# Reshaping a nanobody against a YHS domain-containing protein

The surface covered by this nanobody combined two helical stretches with neighbouring loops, offering an exposed tryptophan, other nonpolar side chains and an arginine. It belonged to a YHS domain-containing protein from Alphaproteobacteria. Every structure and binding outcome described here was computed, and none was measured.

Target sequence: MRSLFLRLTSLALLAAPLPAAAQAANSPAPEISVEADHLAARGYDVTAYFLQGRPLRGSKAHQTQYKGATWQFASAAALAKFKADPAVYEPQFGGYCAWAVSQGYIAPGDPEQWKIVDGKLYLNFNARAKELWEADQDDAIRRGQANWPKVLTNNQNN

Starting nanobody: QVQLVESGGGLVQAGGSLTLSCVASGRTLGVLNMGWFRQAPGKEREFVAAINLVFGRTNYADSVKGRFTISRDDAKNTVYLQMNSLKPEETAVYYCAAYRRLGRLTSVSQVDYWGQGTQVTVSS

Co-folded model of the target and the binder:
């Protein structure tokens, strides 16, 4: 047998900490797409897409917790609007890439790759994902709705 | 409806380096993975490397990991294979491949479009 028998005392090999991600391999993905900073939509103000028609960065001065994520806003007024009815402003599919969800995958949404369709906000991973999503948009929305939220536990990334 | 054109093949000494290029043209929006396969004389065509054109994820055959790097230039519809520390057993025709699905490209049976191939010869 090769050096596997010495692995019983592998305390020296375990001197480097194992990353937490390796221990969470079978955990469902979070309902809201966040980076390591726990910010939804990379800290962009999700009301701005509806109210100003463009992406705007939020700030720490105007933030709240919702569905396990931190949401930031450009103003106290925007924060107040979100808190009054988050469902109006939150991106569909937790802010994950809408095209990826339509395909049974998860990937982060880019707050600069956005579209409002029938009063609902969608984010995509990049310009290419957005182009693919728009090329068959009604079907992609329908498939995304069928896959959501099961894709958080049953997705093809795994 | 997709054309793939390889370039950059040639003769190189063992331990040397080469960069292969593959230019895609035609209806490329639906091509979601591109990659490289190779075929040595008398052998089956085998997977070398692939890149997901949407999310940028890469995957490699174990035999080339750490020595070969796949990359892309989306503006030029071009995929590159940087091959370093080349070994004589890597002498082969290298084929560009395109795959229209999102899953990882790992096998010949997945490939929707092939290039004509470029010869790489690694001399001892």
């Amino acid at each position: 047998m090769r050096s596997l028998f010495l692995r019983l005392t592998s305390l020296a090999l375990l001197a480097a900490p194992l990353p937490a991600a390796a221990q969470a391999a079978n955990s469902p993905a979070p309902e809201i797409s966040v980076e390591a900073d726990h910010l939804a939509a990379r800290g962009y103000d999700v009301t701005a897409y509806f109210l100003q028609g463009r992406p705007l960065r939020g700030s720490k001065a105007h933030q709240t917790q919702y569905k396990g994520a931190t949401w930031q806003f450009a103003s106290a007024a925007a924060l107040a609007k979100f808190k009054a009815d988050p469902a109006v402003y939150e991106p569909q599919f937790g802010g994950y890439c809408a095209w990826a969800v339509s395909q049974g995958y998860i990937a982060p949404g880019d707050p600069e790759q956005w579209k409002i369709v029938d009063g609902k906000l969608y984010l995509n991973f990049n310009a290419r994902a957005k182009e693919l999503w728009e090329a068959d948009q009604d079907d992609a929305i329908r498939r995304g709705q069928a896959n959501w939220p099961k894709v958080l536990t049953n997705n093809q990334n795994n | 409806q997709v054309q793939l054109v390889e370039s950059g093949g040639g003769l190189v000494q063992a331990g040397g380096s080469l960069t292969l290029s593959c230019v895609a043209s035609g209806r490329t929006l639906g091509v979601l993975n591109m990659g490289w396969f190779r075929q040595a004389p008398g052998k089956e065509r085998e997977f070398v490397a692939a890149i997901n054109l949407v999310f940028g994820r890469t995957n490699y055959a174990d035999s080339v990991k750490g020595r070969f790097t796949i990359s892309r230039d989306d503006a030029k519809n071009t995929v590159y294979l940087q091959m370093n520390s080349l070994k004589p057993e890597e002498t082969a025709v290298y084929y560009c491949a395109a795959y229209r699905r999102l899953g990882r490209l790992t096998s010949v049976s997945q490939v929707d479009y092939w290039g004509q191939g470029t010869q790489v010869t690694v001399s001892s």

Numbering runs sequentially along each chain, without an antibody numbering scheme. At the start, the binder's CDR1 loop lay along the target's Arg128, Glu131 and Leu132. Its CDR2 met target Trp99 and the residues around it, and its CDR3 reached Trp99, Gln103 and Tyr105.

At each step, a script changed the current lead, the best design up to that point, and the variant was compared with it. The starting nanobody was the first lead.

## CDR3 and CDR2 around the target's Trp99

Step 1 made the change p.Leu102Trp, after which predicted affinity was far lower. The binder's Leu102 had nestled against target Trp99, Gln103 and Tyr105, whereas the variant could not be placed reliably on the target. The rigid indole was probably too large for that space, and the lead kept leucine.

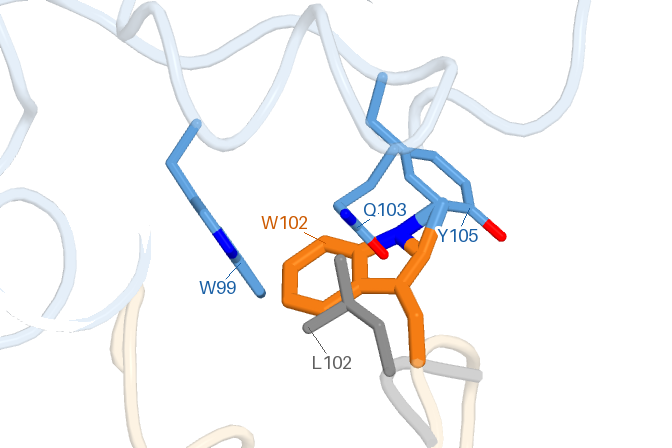
The p.Leu102Trp change beside target Trp99, Gln103 and Tyr105, with the old side chain gray, the new one orange and target residues blue. Throughout, dashed lines are the polar contacts of just the one model drawn; only those that persist from model to model count as bonds in the text.

In step 2, the p.Arg100Glu variant's modelled grip was looser than before, and it was dropped. Neither residue at this CDR3 position held a steady target contact, although the binder's Arg57 now leaned on target Asn158. The contacts did not explain the loss; the charge reversal may have acted indirectly.

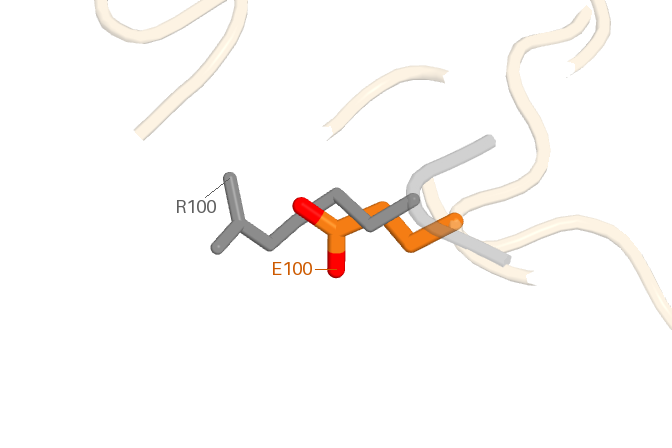
The p.Arg100Glu change, with no target residue near enough to be drawn.

With p.Arg57Tyr and p.Leu102Trp in step 3, the variant likely ranked far below the current lead as a binder. Its Arg57 had only grazed target Asn157, and with both changes no dependable binding position emerged. Tryptophan at 102 had already done this alone, so little could be learned about Tyr57. Neither change was kept.

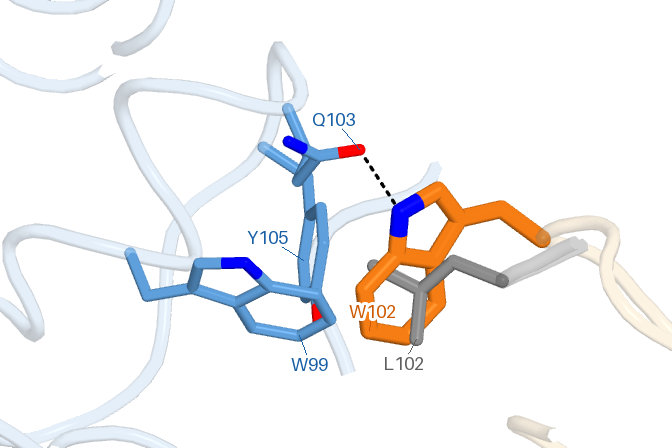
The p.Leu102Trp change near target Trp99, Gln103 and Tyr105.

Step 4 introduced p.Phe55Leu, and predicted binding weakened sharply. The binder's Phe55, in CDR2, had sat among target Trp99, Ala100, Ala107 and Phe125, but with leucine the docking became uncertain. Leucine is also hydrophobic, so this pocket seemed to need the size and flat face of the ring. Phenylalanine stayed.

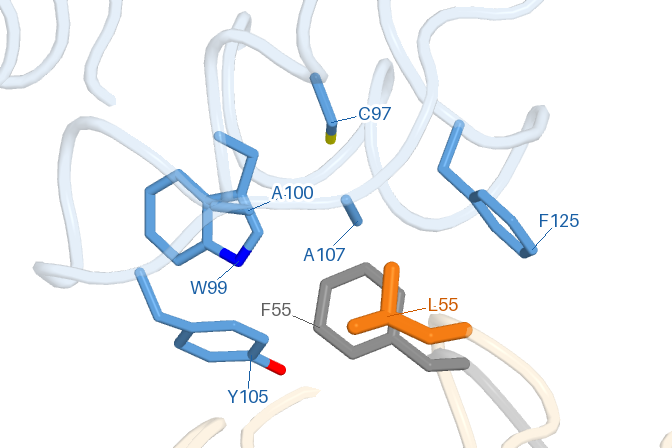
The p.Phe55Leu change among target Trp99, Ala100, Ala107 and Phe125.

For p.Leu29Tyr with p.Phe55Tyr in step 5, the computed outcome against the current lead was a heavy loss. No trustworthy complex was predicted, and both were discarded. The binder's Leu29 had rested on target Glu131 and Leu132, with its backbone hydrogen-bonded to Arg128. A bulky ring there, or a hydroxyl pushed into the nonpolar pocket around binder position 55, could have been responsible.

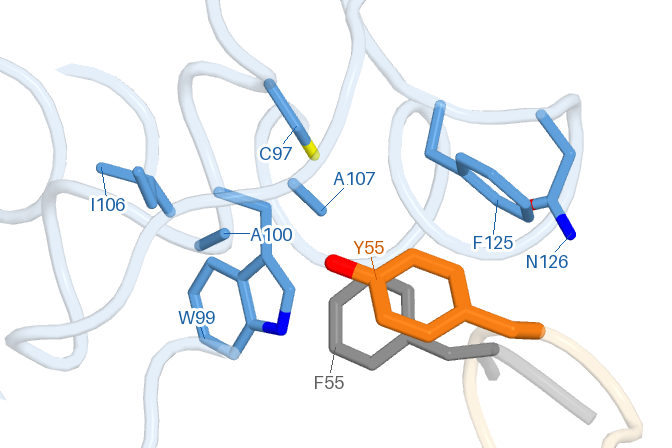
The p.Phe55Tyr change with target Trp99, Ala100, Ala107, Phe125 and Asn126.

## CDR1 and the flanking loop positions

After p.Gly30Arg and p.Arg57Phe in step 6, predicted affinity was higher, and this variant became the current lead. The binder's Gly30 had made no lasting contact, but Arg30 formed a salt bridge with target Asp136. The binder shifted, and its Phe57 brushed target Pro19 and Ala20. Pairing a long, positive side chain with an acid was a plausible source of the gain, though the two changes were not separated.

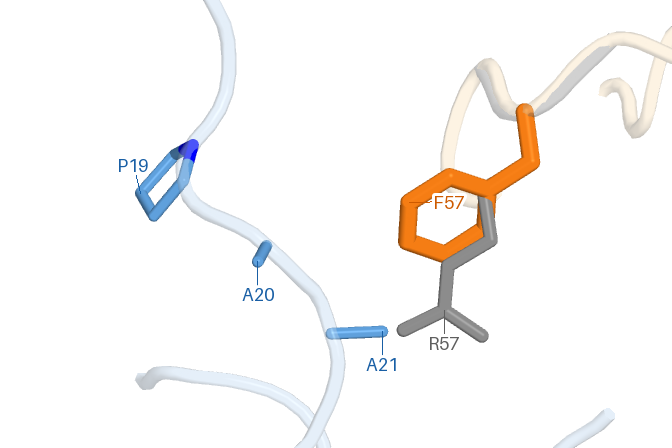
The p.Arg57Phe change near target Pro19, Ala20 and Ala21, with the old binder laid onto the new pose.

In step 7, the variant with p.Leu32Ile and p.Leu102Val had a tighter modelled grip than before, and both changes were carried forward. The binder's Ile32 still met target Trp99 and Leu132, and its Val102 still met Trp99, Gln103 and Tyr105, while the binder settled into an altered position. Both new side chains branch close to the backbone, so either might have improved the fit against the same partners.

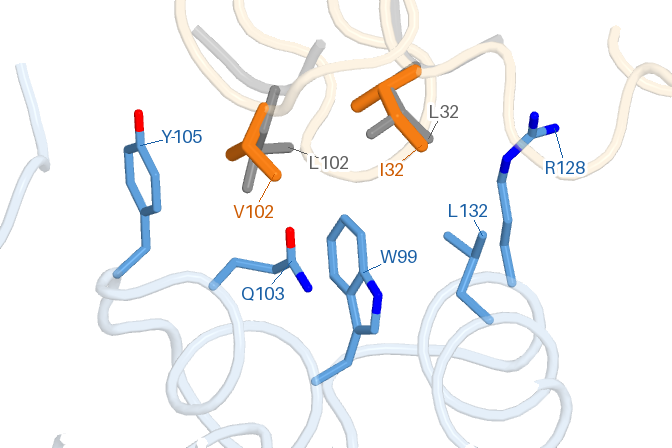
The p.Leu32Ile and p.Leu102Val changes beside target Trp99, Gln103, Tyr105 and Leu132.

With p.Val31Trp and p.Arg104Thr in step 8, the variant was expected to bind far less well than the current lead, and it was set aside. The backbone hydrogen bond from binder position 31 to target Arg128 vanished, as did binder Leu29's contacts with Arg128, Glu131 and Leu132. The binder's Arg104 had hydrogen-bonded to target Asn158, whereas Thr104 only skimmed Asn157. A new contact between binder Val54 and target Leu132 did not compensate. Tryptophan may have dislodged CDR1, but its effect was not isolated.

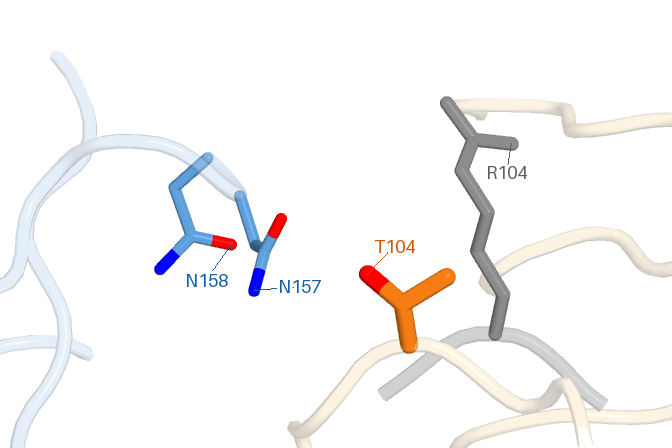
The p.Arg104Thr change near target Asn157 and Asn158.

Step 9 introduced p.Gly103Lys in CDR3, and predicted binding improved, so lysine joined the lead. The binder's Gly103 had made a backbone hydrogen bond to target Tyr105, while Lys103 touched that residue only lightly. The contacts did not account for the gain. Replacing a flexible glycine may have steadied the loop.

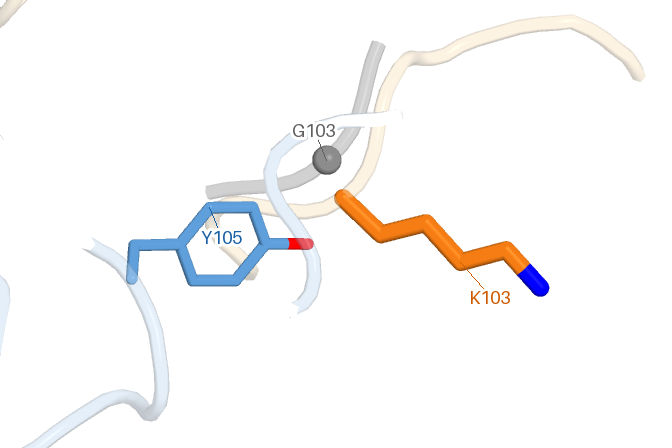
The p.Gly103Lys change beside target Tyr105.

For p.Arg30Asn with p.Ile32Leu in step 10, the computed result was a large loss, and the lead stood. The salt bridge to target Asp136 disappeared, leaving the short, neutral Asn30 in slight contact with target Leu132. The binder's Leu32 kept Trp99 and Leu132 as partners, but the binder moved, and its Val54 also reached Leu132. Either change, or both, could have caused the decline.

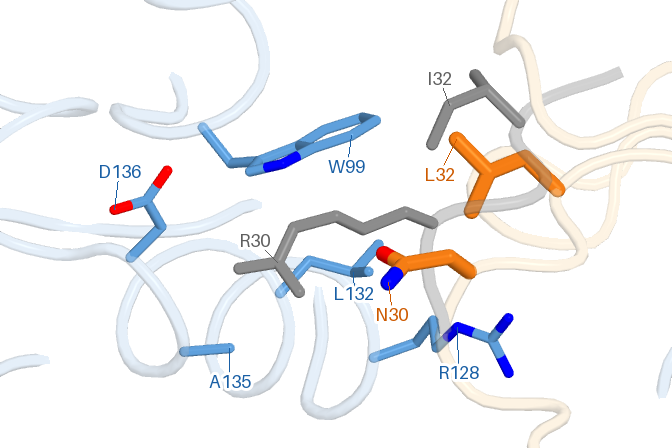
The p.Arg30Asn and p.Ile32Leu changes with target Trp99, Arg128, Leu132 and Asp136.

## The CDR2 tip and the edges of the site

After p.Val54Asn and p.Phe57Tyr in step 11, predicted affinity was much lower, and neither was retained. The binder's Val54 had lain against target Trp99, Arg128 and Ala129, with a backbone hydrogen bond to Asn126, while its Phe57 by then had no steady partner. The variant found no convincing placement. A polar amide in valine's largely nonpolar niche was the likelier cause, though it was not tested alone.

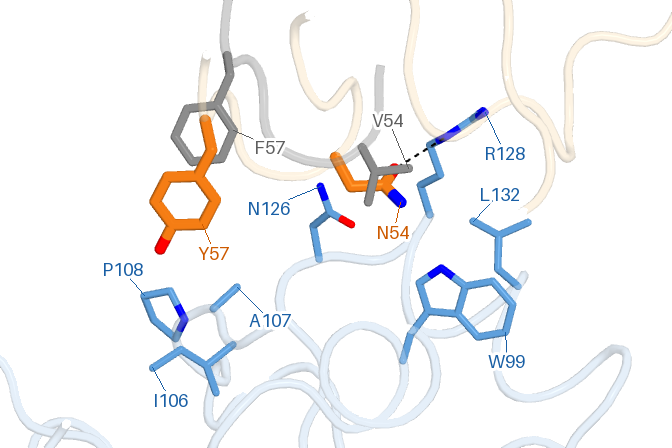
The p.Val54Asn and p.Phe57Tyr changes near target Trp99, Ala107, Asn126 and Arg128.

In step 12, the variant with p.Leu53Gly and p.Arg104Tyr had a far looser modelled grip and was dropped. The binder's Leu53 had made only glancing contact with target Arg128, and its Arg104 had rested against Asn158. How the variant would sit was unclear. Glycine may have slackened CDR2 next to Val54 and Phe55, or tyrosine may have fitted poorly in arginine's place.

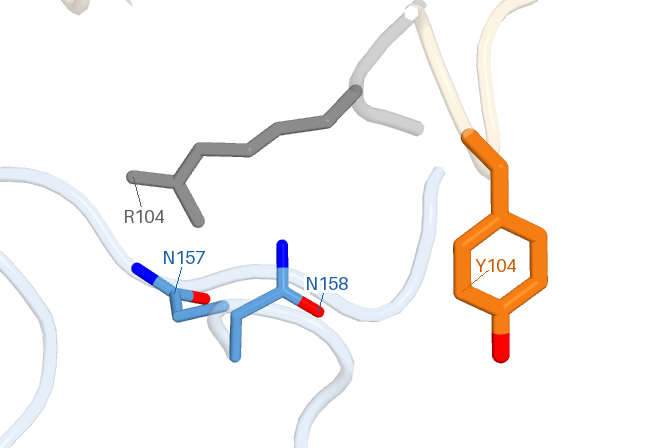
The p.Arg104Tyr change near target Asn157 and Asn158, with the variant laid onto the earlier design's pose.

With p.Arg30His and p.Val102Leu in step 13, the variant likely ranked alongside the current lead as a binder, and the lead was unchanged. The binder's His30 gave up the salt bridge to target Asp136 and lay against Leu132, while its Leu102 kept valine's partners, Trp99, Gln103 and Tyr105. The salt bridge therefore seemed replaceable. Unless the two changes offset each other, leucine and valine served similarly at 102, hinting that Ile32 had mattered in steps 7 and 10.

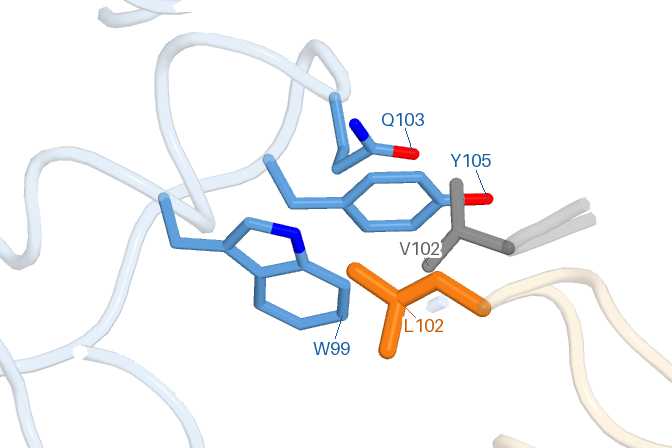
The p.Val102Leu change beside target Trp99, Gln103 and Tyr105.

## The helix carrying Arg128 and Leu132

Step 14 introduced p.Leu29His, and predicted binding weakened greatly, so leucine stayed. The binder's His29 kept the backbone hydrogen bond to target Arg128 but lost contact with Glu131 and Leu132. Its neighbours Thr28 and Val31 also lost their backbone bonds to Arg128, and new contacts from binder Phe55 and Phe57 to target Tyr105 did not make up for it. Leucine's nonpolar side chain apparently held this whole stretch of CDR1 against the helix.

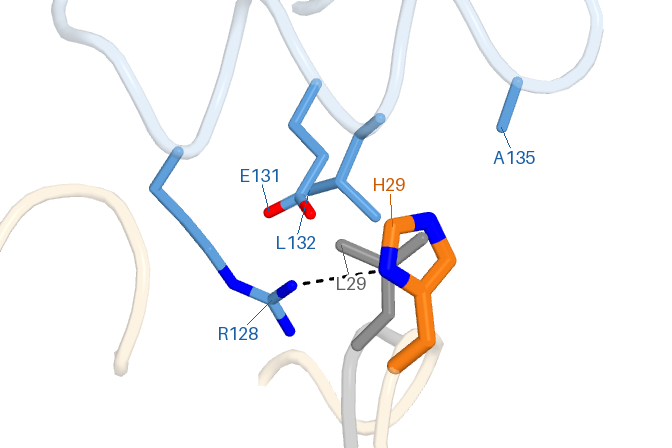
The p.Leu29His change beside target Arg128, Glu131, Leu132 and Ala135.

For p.Val54Glu in step 15, the computed outcome was a severe loss, and the change was not kept. The binder's Glu54 formed a salt bridge with target Arg128, but in a different binding arrangement, without valine's contacts to Trp99 and Ala129 or its backbone bond to Asn126. As with asparagine, a polar group seemed ill suited to this niche, even when it found an opposite charge.

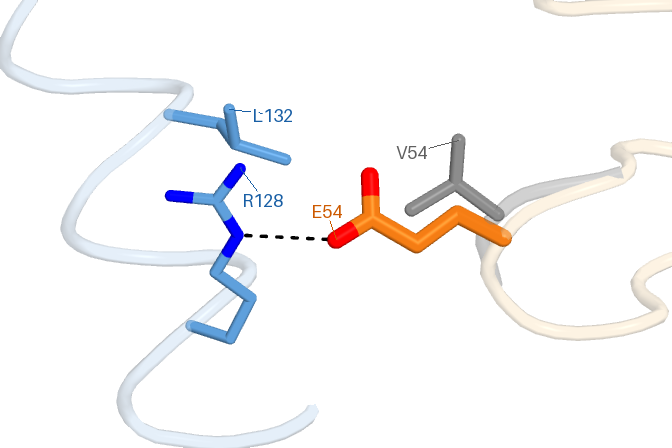
The p.Val54Glu change near target Arg128 and Leu132, with the old binder laid onto the new pose.

After p.Leu53Trp in step 16, predicted affinity was lower, and the lead kept leucine. The binder's Trp53 pressed against target Arg128, which leucine had only grazed, and its Arg104 gained a hydrogen bond to the backbone of target Asn157. These added contacts did not explain the loss. The indole may have disturbed an arginine that was already engaged with the CDR1 backbone.

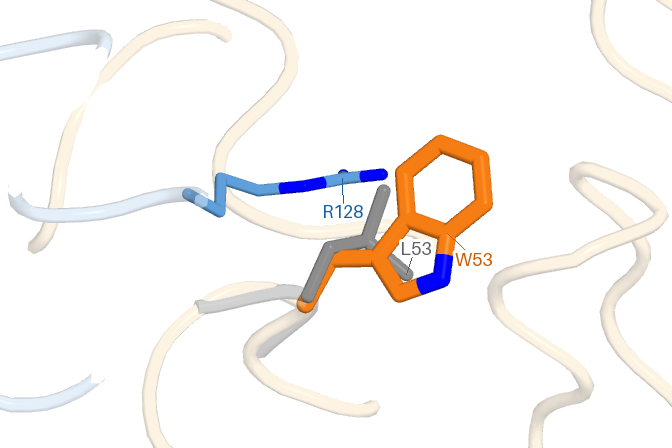
The p.Leu53Trp change beside target Arg128.

In step 17, the p.Leu29Ile variant's modelled grip was looser than before, and it was dropped. The binder's Ile29 retained the backbone bond to target Arg128 and the contact with Glu131, but no longer reached Leu132. Isoleucine matches leucine in size and is similarly nonpolar, so the position of the branch probably mattered. Its predicted cost was smaller than that of histidine.

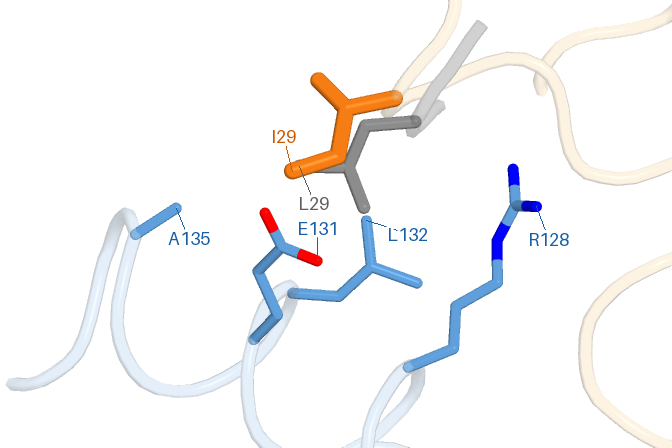
The p.Leu29Ile change beside target Arg128, Glu131, Leu132 and Ala135.

## What this surface asks of a binder

The best design overall was the lead from step 9, carrying p.Gly30Arg, p.Leu32Ile, p.Arg57Phe, p.Leu102Val and p.Gly103Lys. It was predicted to bind far better than the starting nanobody, and its interface was modelled with confidence.

Final nanobody: QVQLVESGGGLVQAGGSLTLSCVASGRTLRVINMGWFRQAPGKEREFVAAINLVFGFTNYADSVKGRFTISRDDAKNTVYLQMNSLKPEETAVYYCAAYRRVKRLTSVSQVDYWGQGTQVTVSS

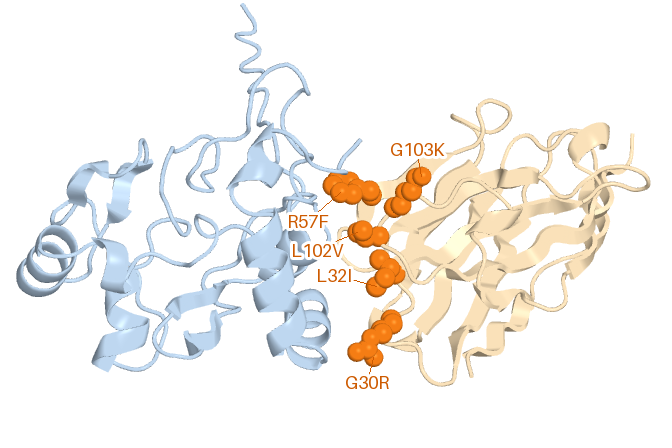
The whole final complex, with the target pale blue, the binder pale orange and side chains that differ from the start shown as orange spheres.

The predictions favored a closely fitted nonpolar cover for the target's Trp99 and Leu132. On the binder, this meant phenylalanine at 55 in the pocket of Trp99, Ala100, Ala107 and Phe125, a small nonpolar valine at 54, and valine or leucine at 102. In CDR1 it meant leucine at 29 and probably isoleucine at 32, with the backbone of residues 28, 29 and 31 hydrogen-bonded to target Arg128.

Around that core, the predictions favored lysine over glycine at binder position 103, and arginine over glutamate at 100. Position 30 accommodated arginine paired with target Asp136, or histidine against Leu132. Arg104 and Phe57 remained in the best design, though neither was tested alone.

The modelled results argued against tryptophan at binder positions 53 and 102, polar or charged side chains at 54, and giving up Leu29 or Phe55. A new contact or salt bridge was not favored when it came at the expense of the nonpolar core.